The target is a MaoC-like domain-containing protein from Planctomycetota.

Target sequence: MSTSEVVEPLRFNPTESVQPVQSTPTLYSEDIQVGDSWTTEPRQITSEDVSEFASLTGDHTPLHGQDGAASPYGKPIAHGLLGLSILAGLGTNHPKASTLAFVAIEEWQFLAPVFFGDTVQARNEIIKIDPHGRRAVKVRWLRQLINEEGRVVQQGHFITLVGSKSRMTAKPR

Starting minibinder: NELEETMAPIRKNMRKIMKAEGKASEQRMRDHGFTDEEIAEFYKELKQLFKEVMAILREGLRLQMELENS

The two are predicted to dock like this:
Amino acid sequence: MSTSEVVEPLRFNPTESVQPVQSTPTLYSEDIQVGDSWTTEPRQITSEDVSEFASLTGDHTPLHGQDGAASPYGKPIAHGLLGLSILAGLGTNHPKASTLAFVAIEEWQFLAPVFFGDTVQARNEIIKIDPHGRRAVKVRWLRQLINEEGRVVQQGHFITLVGSKSRMTAKPR
Amino acid sequence: NELEETMAPIRKNMRKIMKAEGKASEQRMRDHGFTDEEIAEFYKELKQLFKEVMAILREGLRLQMELENS
Repeated sequence: MSTSEVVEPLRFNPTESVQPVQSTPTLYSEDIQVGDSWTTEPRQITSEDVSEFASLTGDHTPLHGQDGAASPYGKPIAHGLLGLSILAGLGTNHPKASTLAFVAIEEWQFLAPVFFGDTVQARNEIIKIDPHGRRAVKVRWLRQLINEEGRVVQQGHFITLVGSKSRMTAKPR
Repeated sequence: NELEETMAPIRKNMRKIMKAEGKASEQRMRDHGFTDEEIAEFYKELKQLFKEVMAILREGLRLQMELENS
């Protein structure tokens, strides 16, 4: 199952065959424009994810309990912030960019629940780029978390600093 | 109330996480040639980001508690 892909780095044990294989070039401010978009690989949200997130954040609200008894849907739902966190993580390599900092999040909406076992993808689109000194640009992203039915379950804006390749170093010597 | 009691430990944990992320971002900015003044402005933005993340968390939790009580 995991090896059906033509281009393949295998990933399993941490001490093993880390792939020196192909790499996607890092995108800098010179490489991006408004309207560029990416969609990530799917990721299943598991009960283990929810349990670890509850412990990390302290959010033990019964709505997220395994039996779903507190849920009006008759089954447990994931934390809204877990969905946001998964979306942020999925976007790390879609694109792989010279992201120096995450500086703002705006207009975030929770549009539908995410259930244990659901598979989600993130879609990331550049909707604005502003200069930020000589070394970076400030990029506004539309970020969307999408379930297997194609429904947007969360969305909003991330604002990041993306570095310039031509301005990475002052004049040498 | 119940919302504020639930938010208190979350706020404490998120502050710690975001402080660590801020230091990592500062290092990447320094490595990219940013000045002390530019980094100080970043920390002002980071403070505002923390407030926005907390507002998002609070709203999500409020909605979920309304579902729980319905």

Nothing here has been measured: every structure and every effect on binding is a computed prediction.

## Mutant 1

With L to F at binder position 57, is predicted binding tightened or loosened?

Result: Seemingly neither. Both side chains reach from the second helix to target L81, which appears to accept either hydrophobic partner. The starting design stays.

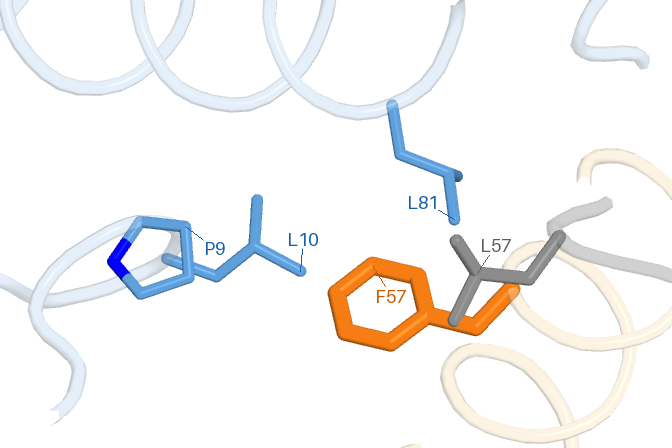
L to F at 57 with target P9, L10 and L81; close-ups show old side chains gray, new ones orange and target residues blue. Only one of the repeated predictions is pictured each time, with dashes for its possible hydrogen bonds; the text goes by what most predictions agree on, which may be fewer bonds.

## Mutant 2

Are I to E at position 56 and L to M at 57 favourable for predicted binding?

Result: No, they are predicted to be strongly unfavourable, and are dropped. Binder I56 normally rests on target I105, W108 and F110, and L57 on target L81. The mutant cannot be placed reliably. Putting a charge against that oily patch is a plausible cause, though the swaps are not separated.

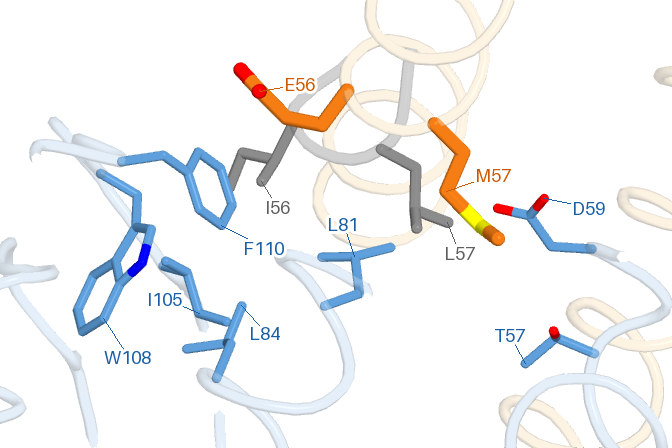
I to E at 56 and L to M at 57, with target L81, I105, W108 and F110.

## Mutant 3

Would we expect E to A at position 68 to bind less well than the best design so far?

Result: No, comparable binding is expected. Near the binder's end, either residue only brushes the target loop around L63, so there seems little to lose, even though binder Q64 stops packing there. E68 stays.

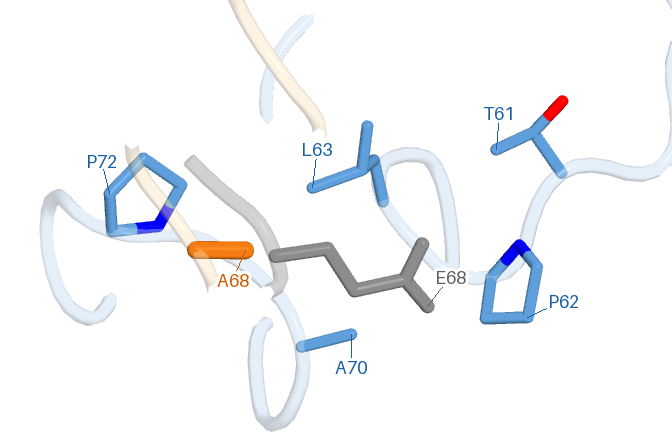
E to A at 68, with target T61, P62, L63, A70 and P72.

## Mutant 4

Is it bad news to swap H to F at position 32, E to Q at 52, L to F at 57 and M to I at 65?

Result: No, good news: predicted binding rises, and all four carry forward. At the first helix's end, F32 keeps histidine's packing on target L100, G163 and M168 but gives up its backbone hydrogen bonds to target R135 and S164.

Where E52 only grazed target I105, Q52 packs on target A104 and I105 and hydrogen-bonds to the latter's backbone. An amide suits a strand edge because it can both donate and accept. F57 adds target D59 to its L81 contact, while position 65 stays off the interface. No single swap can claim the gain.

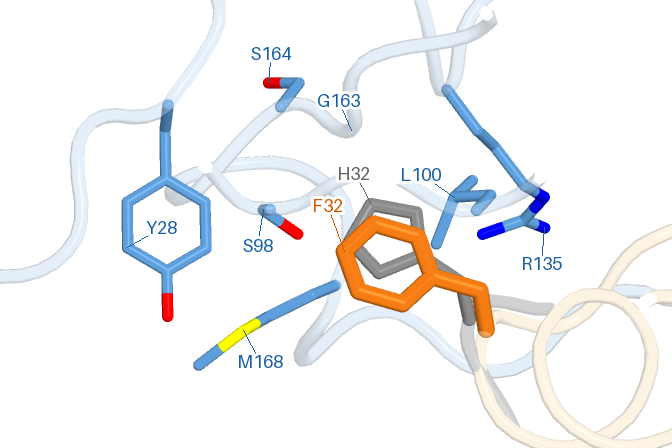
H to F at 32, with target L100, R135, G163, S164 and M168.

## Mutant 5

Does L to A at position 49 give a better, worse or equivalent binder in the prediction?

Result: A worse one is predicted, so L49 stays. From the second helix, leucine covers the target strand from F102 to I105; alanine hardly reaches it. Binder V53 picks up target F102, but binder F42 and Q52 lose strand contacts. Leucine's bulk probably helps seat the whole helix.

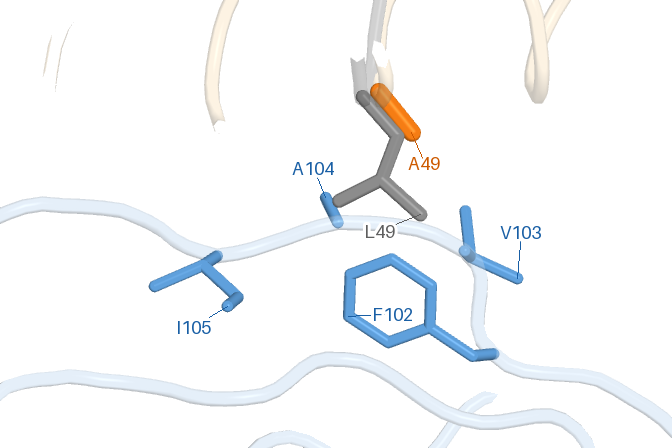
L to A at 49, with target F102, V103, A104 and I105.

## Mutant 6

Do M to L at position 29, V to T at 53, F to D at 57 and Q to R at 64 leave modelled binding intact?

Result: No, predicted binding is badly impaired, and all are discarded. Binder M29 and V53 had only slight contacts, whereas F57 lay on target D59 and L81, and Q64 hydrogen-bonded to target H64. No dependable arrangement emerges for the mutant. Aspartate beside an acid and a leucine is a suspect, but any swap could contribute.

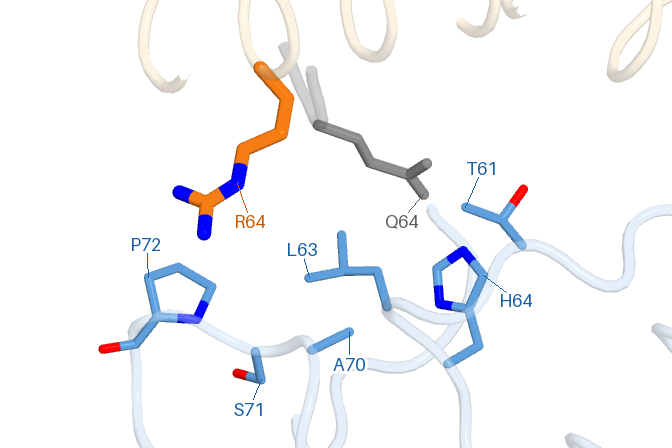
Q to R at 64, laid onto the earlier design's pose, with target T61, L63, H64 and P72.

## Mutant 7

With P to E at position 9 and L to Y at 46, is computed binding tightened or loosened?

Result: Tightened, the prediction suggests, and this becomes the best design so far. In the first helix, E9 packs on target G58, which proline only skimmed. Y46 just reaches target F102, where leucine had no lasting contact. Binder I10 also settles on target T57, and binder N13 hydrogen-bonds to the backbone of target L56. Removing proline may steady the helix, though its share is unknown.

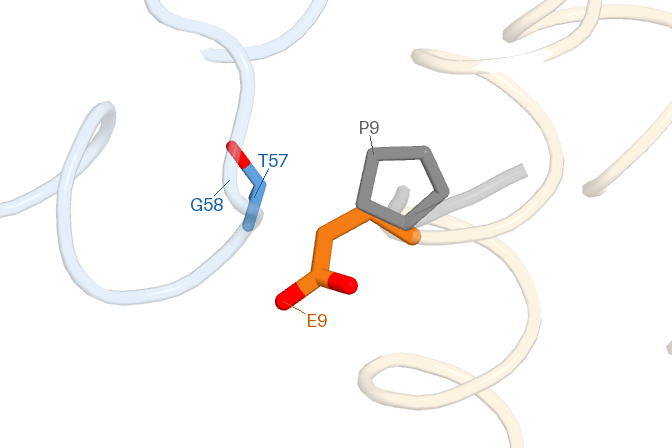
P to E at 9, with target T57 and G58.

## Mutant 8

Is S to H at position 25 a favourable change?

Result: No, it is predicted to be highly unfavourable, so S25 stays. This first-helix serine sits against target A101. Histidine also reaches target F102, but binder R28 loses its packing on target L100, and binder Q52 on target I105. The ring probably crowds a close fit.

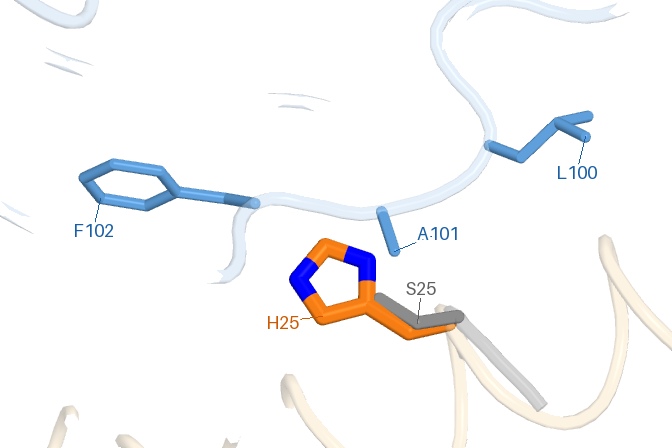
S to H at 25, with target L100, A101 and F102.

## Mutant 9

Are F to Y at position 34, F to L at 57, L to Q at 61 and S to L at 70 expected to make the design bind less well than the best so far?

Result: Yes, weaker binding is predicted, and none is kept. In the binder's connecting loop, Y34 retains packing on target L100 and R135 and adds a hydrogen bond to target H132. Q61 gains one to target D59, and L57 still meets target L81.

However, the terminal L70 loses serine's faint touch on target P72, binder L67 comes off that proline, and binder Q52 stops packing on target I105. The new hydrogen bonds apparently do not compensate.

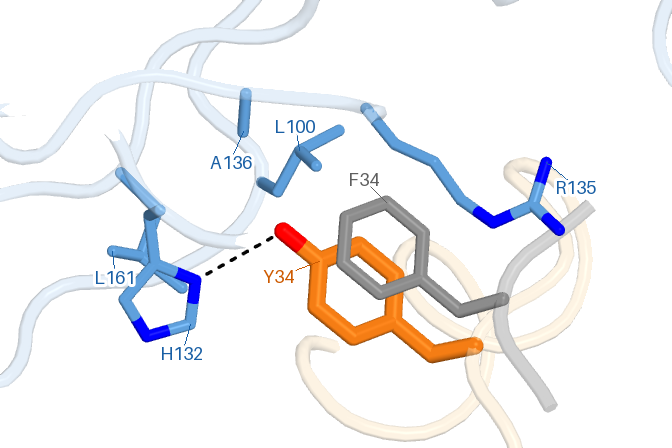
F to Y at 34, with target L100, H132 and R135.

## Mutant 10

What about E to Q at position 9, F to R at 32, I to W at 56 and E to Y at 68: bad news?

Result: Yes, predicted binding suffers, and the set is dropped. Q9 loosens its contact with target G58. R32 keeps target L100 and hydrogen-bonds to target S98 and R135, but abandons target Y28, G163 and M168. W56 spreads further, onto target L81 and L84, while Y68 trades packing and a backbone hydrogen bond at target L63 for contact with target A70. With gains and losses mixed, the cause is unresolved.

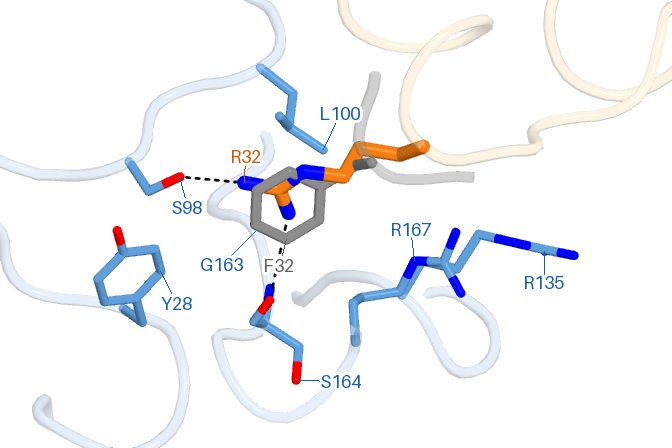
F to R at 32, with target Y28, S98, L100, R135 and G163.

## Mutant 11

As modelled, do F to E at position 34 and E to S at 45 make a better, worse or equivalent binder?

Result: A much worse one is predicted, and neither is kept. E34 hydrogen-bonds to target H132 but forfeits phenylalanine's packing on target L100 and R135. In the second helix, S45 only grazes target V103 and cannot replace glutamate's salt bridge with target K138. Either loss could matter.

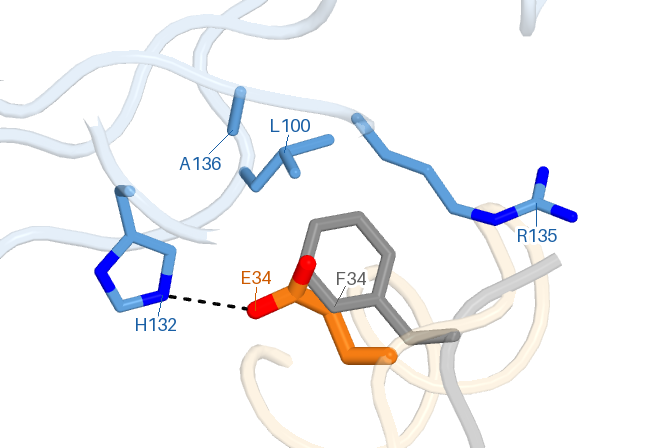
F to E at 34, with target L100, H132, R135 and A136.

## Mutant 12

Does E to R at position 45 leave computed binding intact?

Result: No, predicted binding falls sharply, so E45 stays. The salt bridge to target K138 gives way to neighbouring positive charges, and binder L49 and Q52 lose their packing on target I105. Together with the previous mutant, this suggests an acid is valuable here.

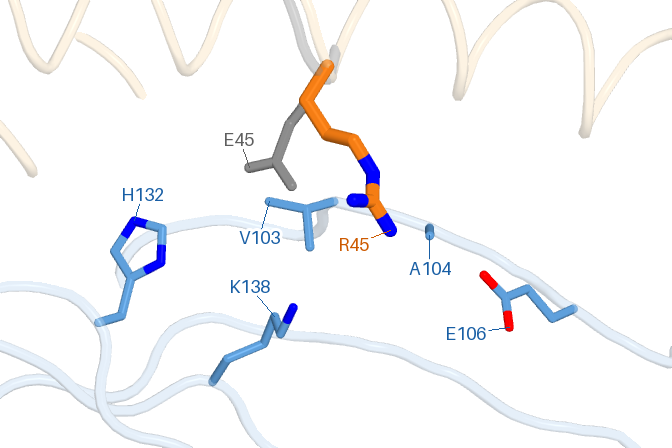
E to R at 45, with target V103, E106 and K138.

## Mutant 13

With F back to H at position 32, is predicted binding tightened or loosened?

Result: Neither, as modelled, and F32 stays. Histidine gives up target Y28 and M168 but keeps target L100 and G163, and regains backbone hydrogen bonds to target R135 and S164. The exchange seems even, hinting that mutant 4 owed its gain mainly to its other swaps.

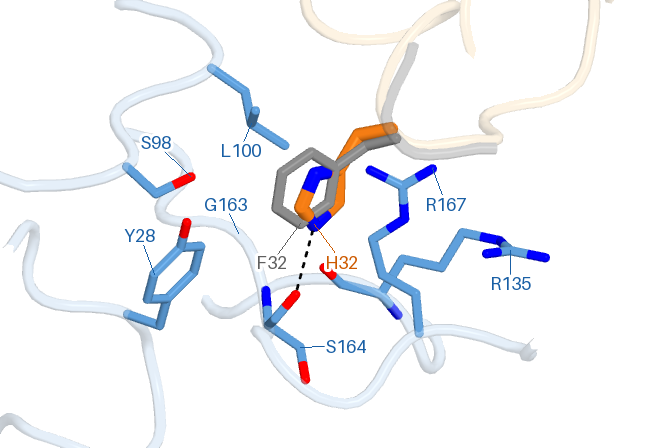
F to H at 32, with target Y28, L100, R135, G163 and S164.

## Mutant 14

Are E to R at position 2, G to V at 33, L to R at 63 and E to A at 68 favourable?

Result: No, they are predicted to be unfavourable, and are set aside. Position 2 remains off the interface, and V33 preserves glycine's backbone hydrogen bond to target R135. Binder R63 scarcely meets target F110, on which leucine packed, and A68 loses a hydrogen bond to the backbone of target L63. Since alanine at 68 was neutral earlier, the lost hydrophobic packing is a likelier cause, though not isolated.

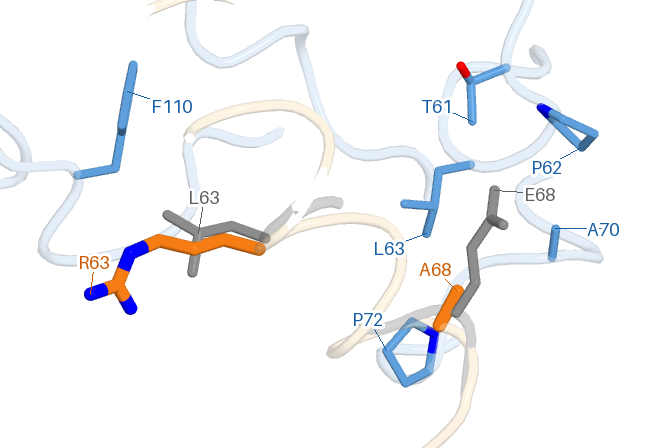
E to A at 68 and L to R at 63, with target P62, L63, P72 and F110.

## Mutant 15

Would we expect I to V at position 56 to bind less well than the best design so far?

Result: No, better binding is expected, and valine is kept. It packs on target I105, W108 and F110 just as isoleucine does, while binder I10 loses target T57. The smaller side chain may fit more comfortably, but the contacts do not explain the gain.

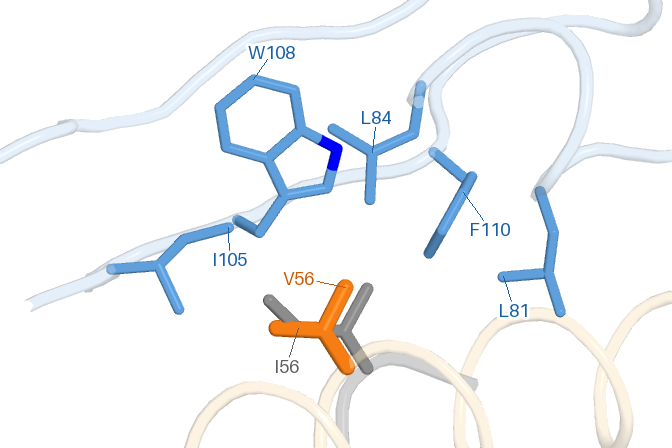
I to V at 56, with target L81, L84, I105, W108 and F110.

## What the target wants

Mutant 15 is the best overall, predicted to bind far better than the start. It carries the new residues E9, F32, Y46, Q52, V56, F57 and I65.

Final sequence: NELEETMAEIRKNMRKIMKAEGKASEQRMRDFGFTDEEIAEFYKEYKQLFKQVMAVFREGLRLQIELENS

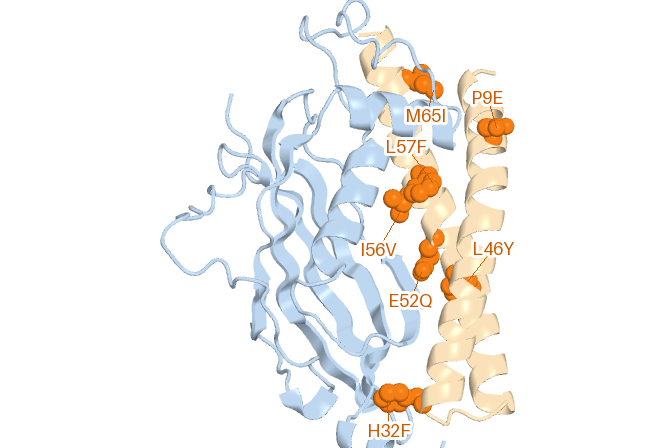
The final complex, with the target pale blue, the binder pale orange and the changed side chains as orange spheres.

The predictions favour a hydrophobic face along the binder's second helix: leucine at 49 on the target's F102 to I105 strand, compact valine at 56 against target I105, W108 and F110, and phenylalanine or leucine at 57 on target L81. They also favour an acid at 45 facing target K138, a small residue at 25 against target A101, and either phenylalanine or histidine at 32 over target L100.

With support only from combined swaps, they favour glutamine at 52 along the target strand, phenylalanine at 34 on target L100 and R135, leucine at 63 on target F110, and E9 with Y46.

They argue against trimming 49 to alanine, enlarging 25 or making 45 positive and, less certainly, against charges at 34, 56, 57 or 63, where a new hydrogen bond would be unlikely to repay the lost packing.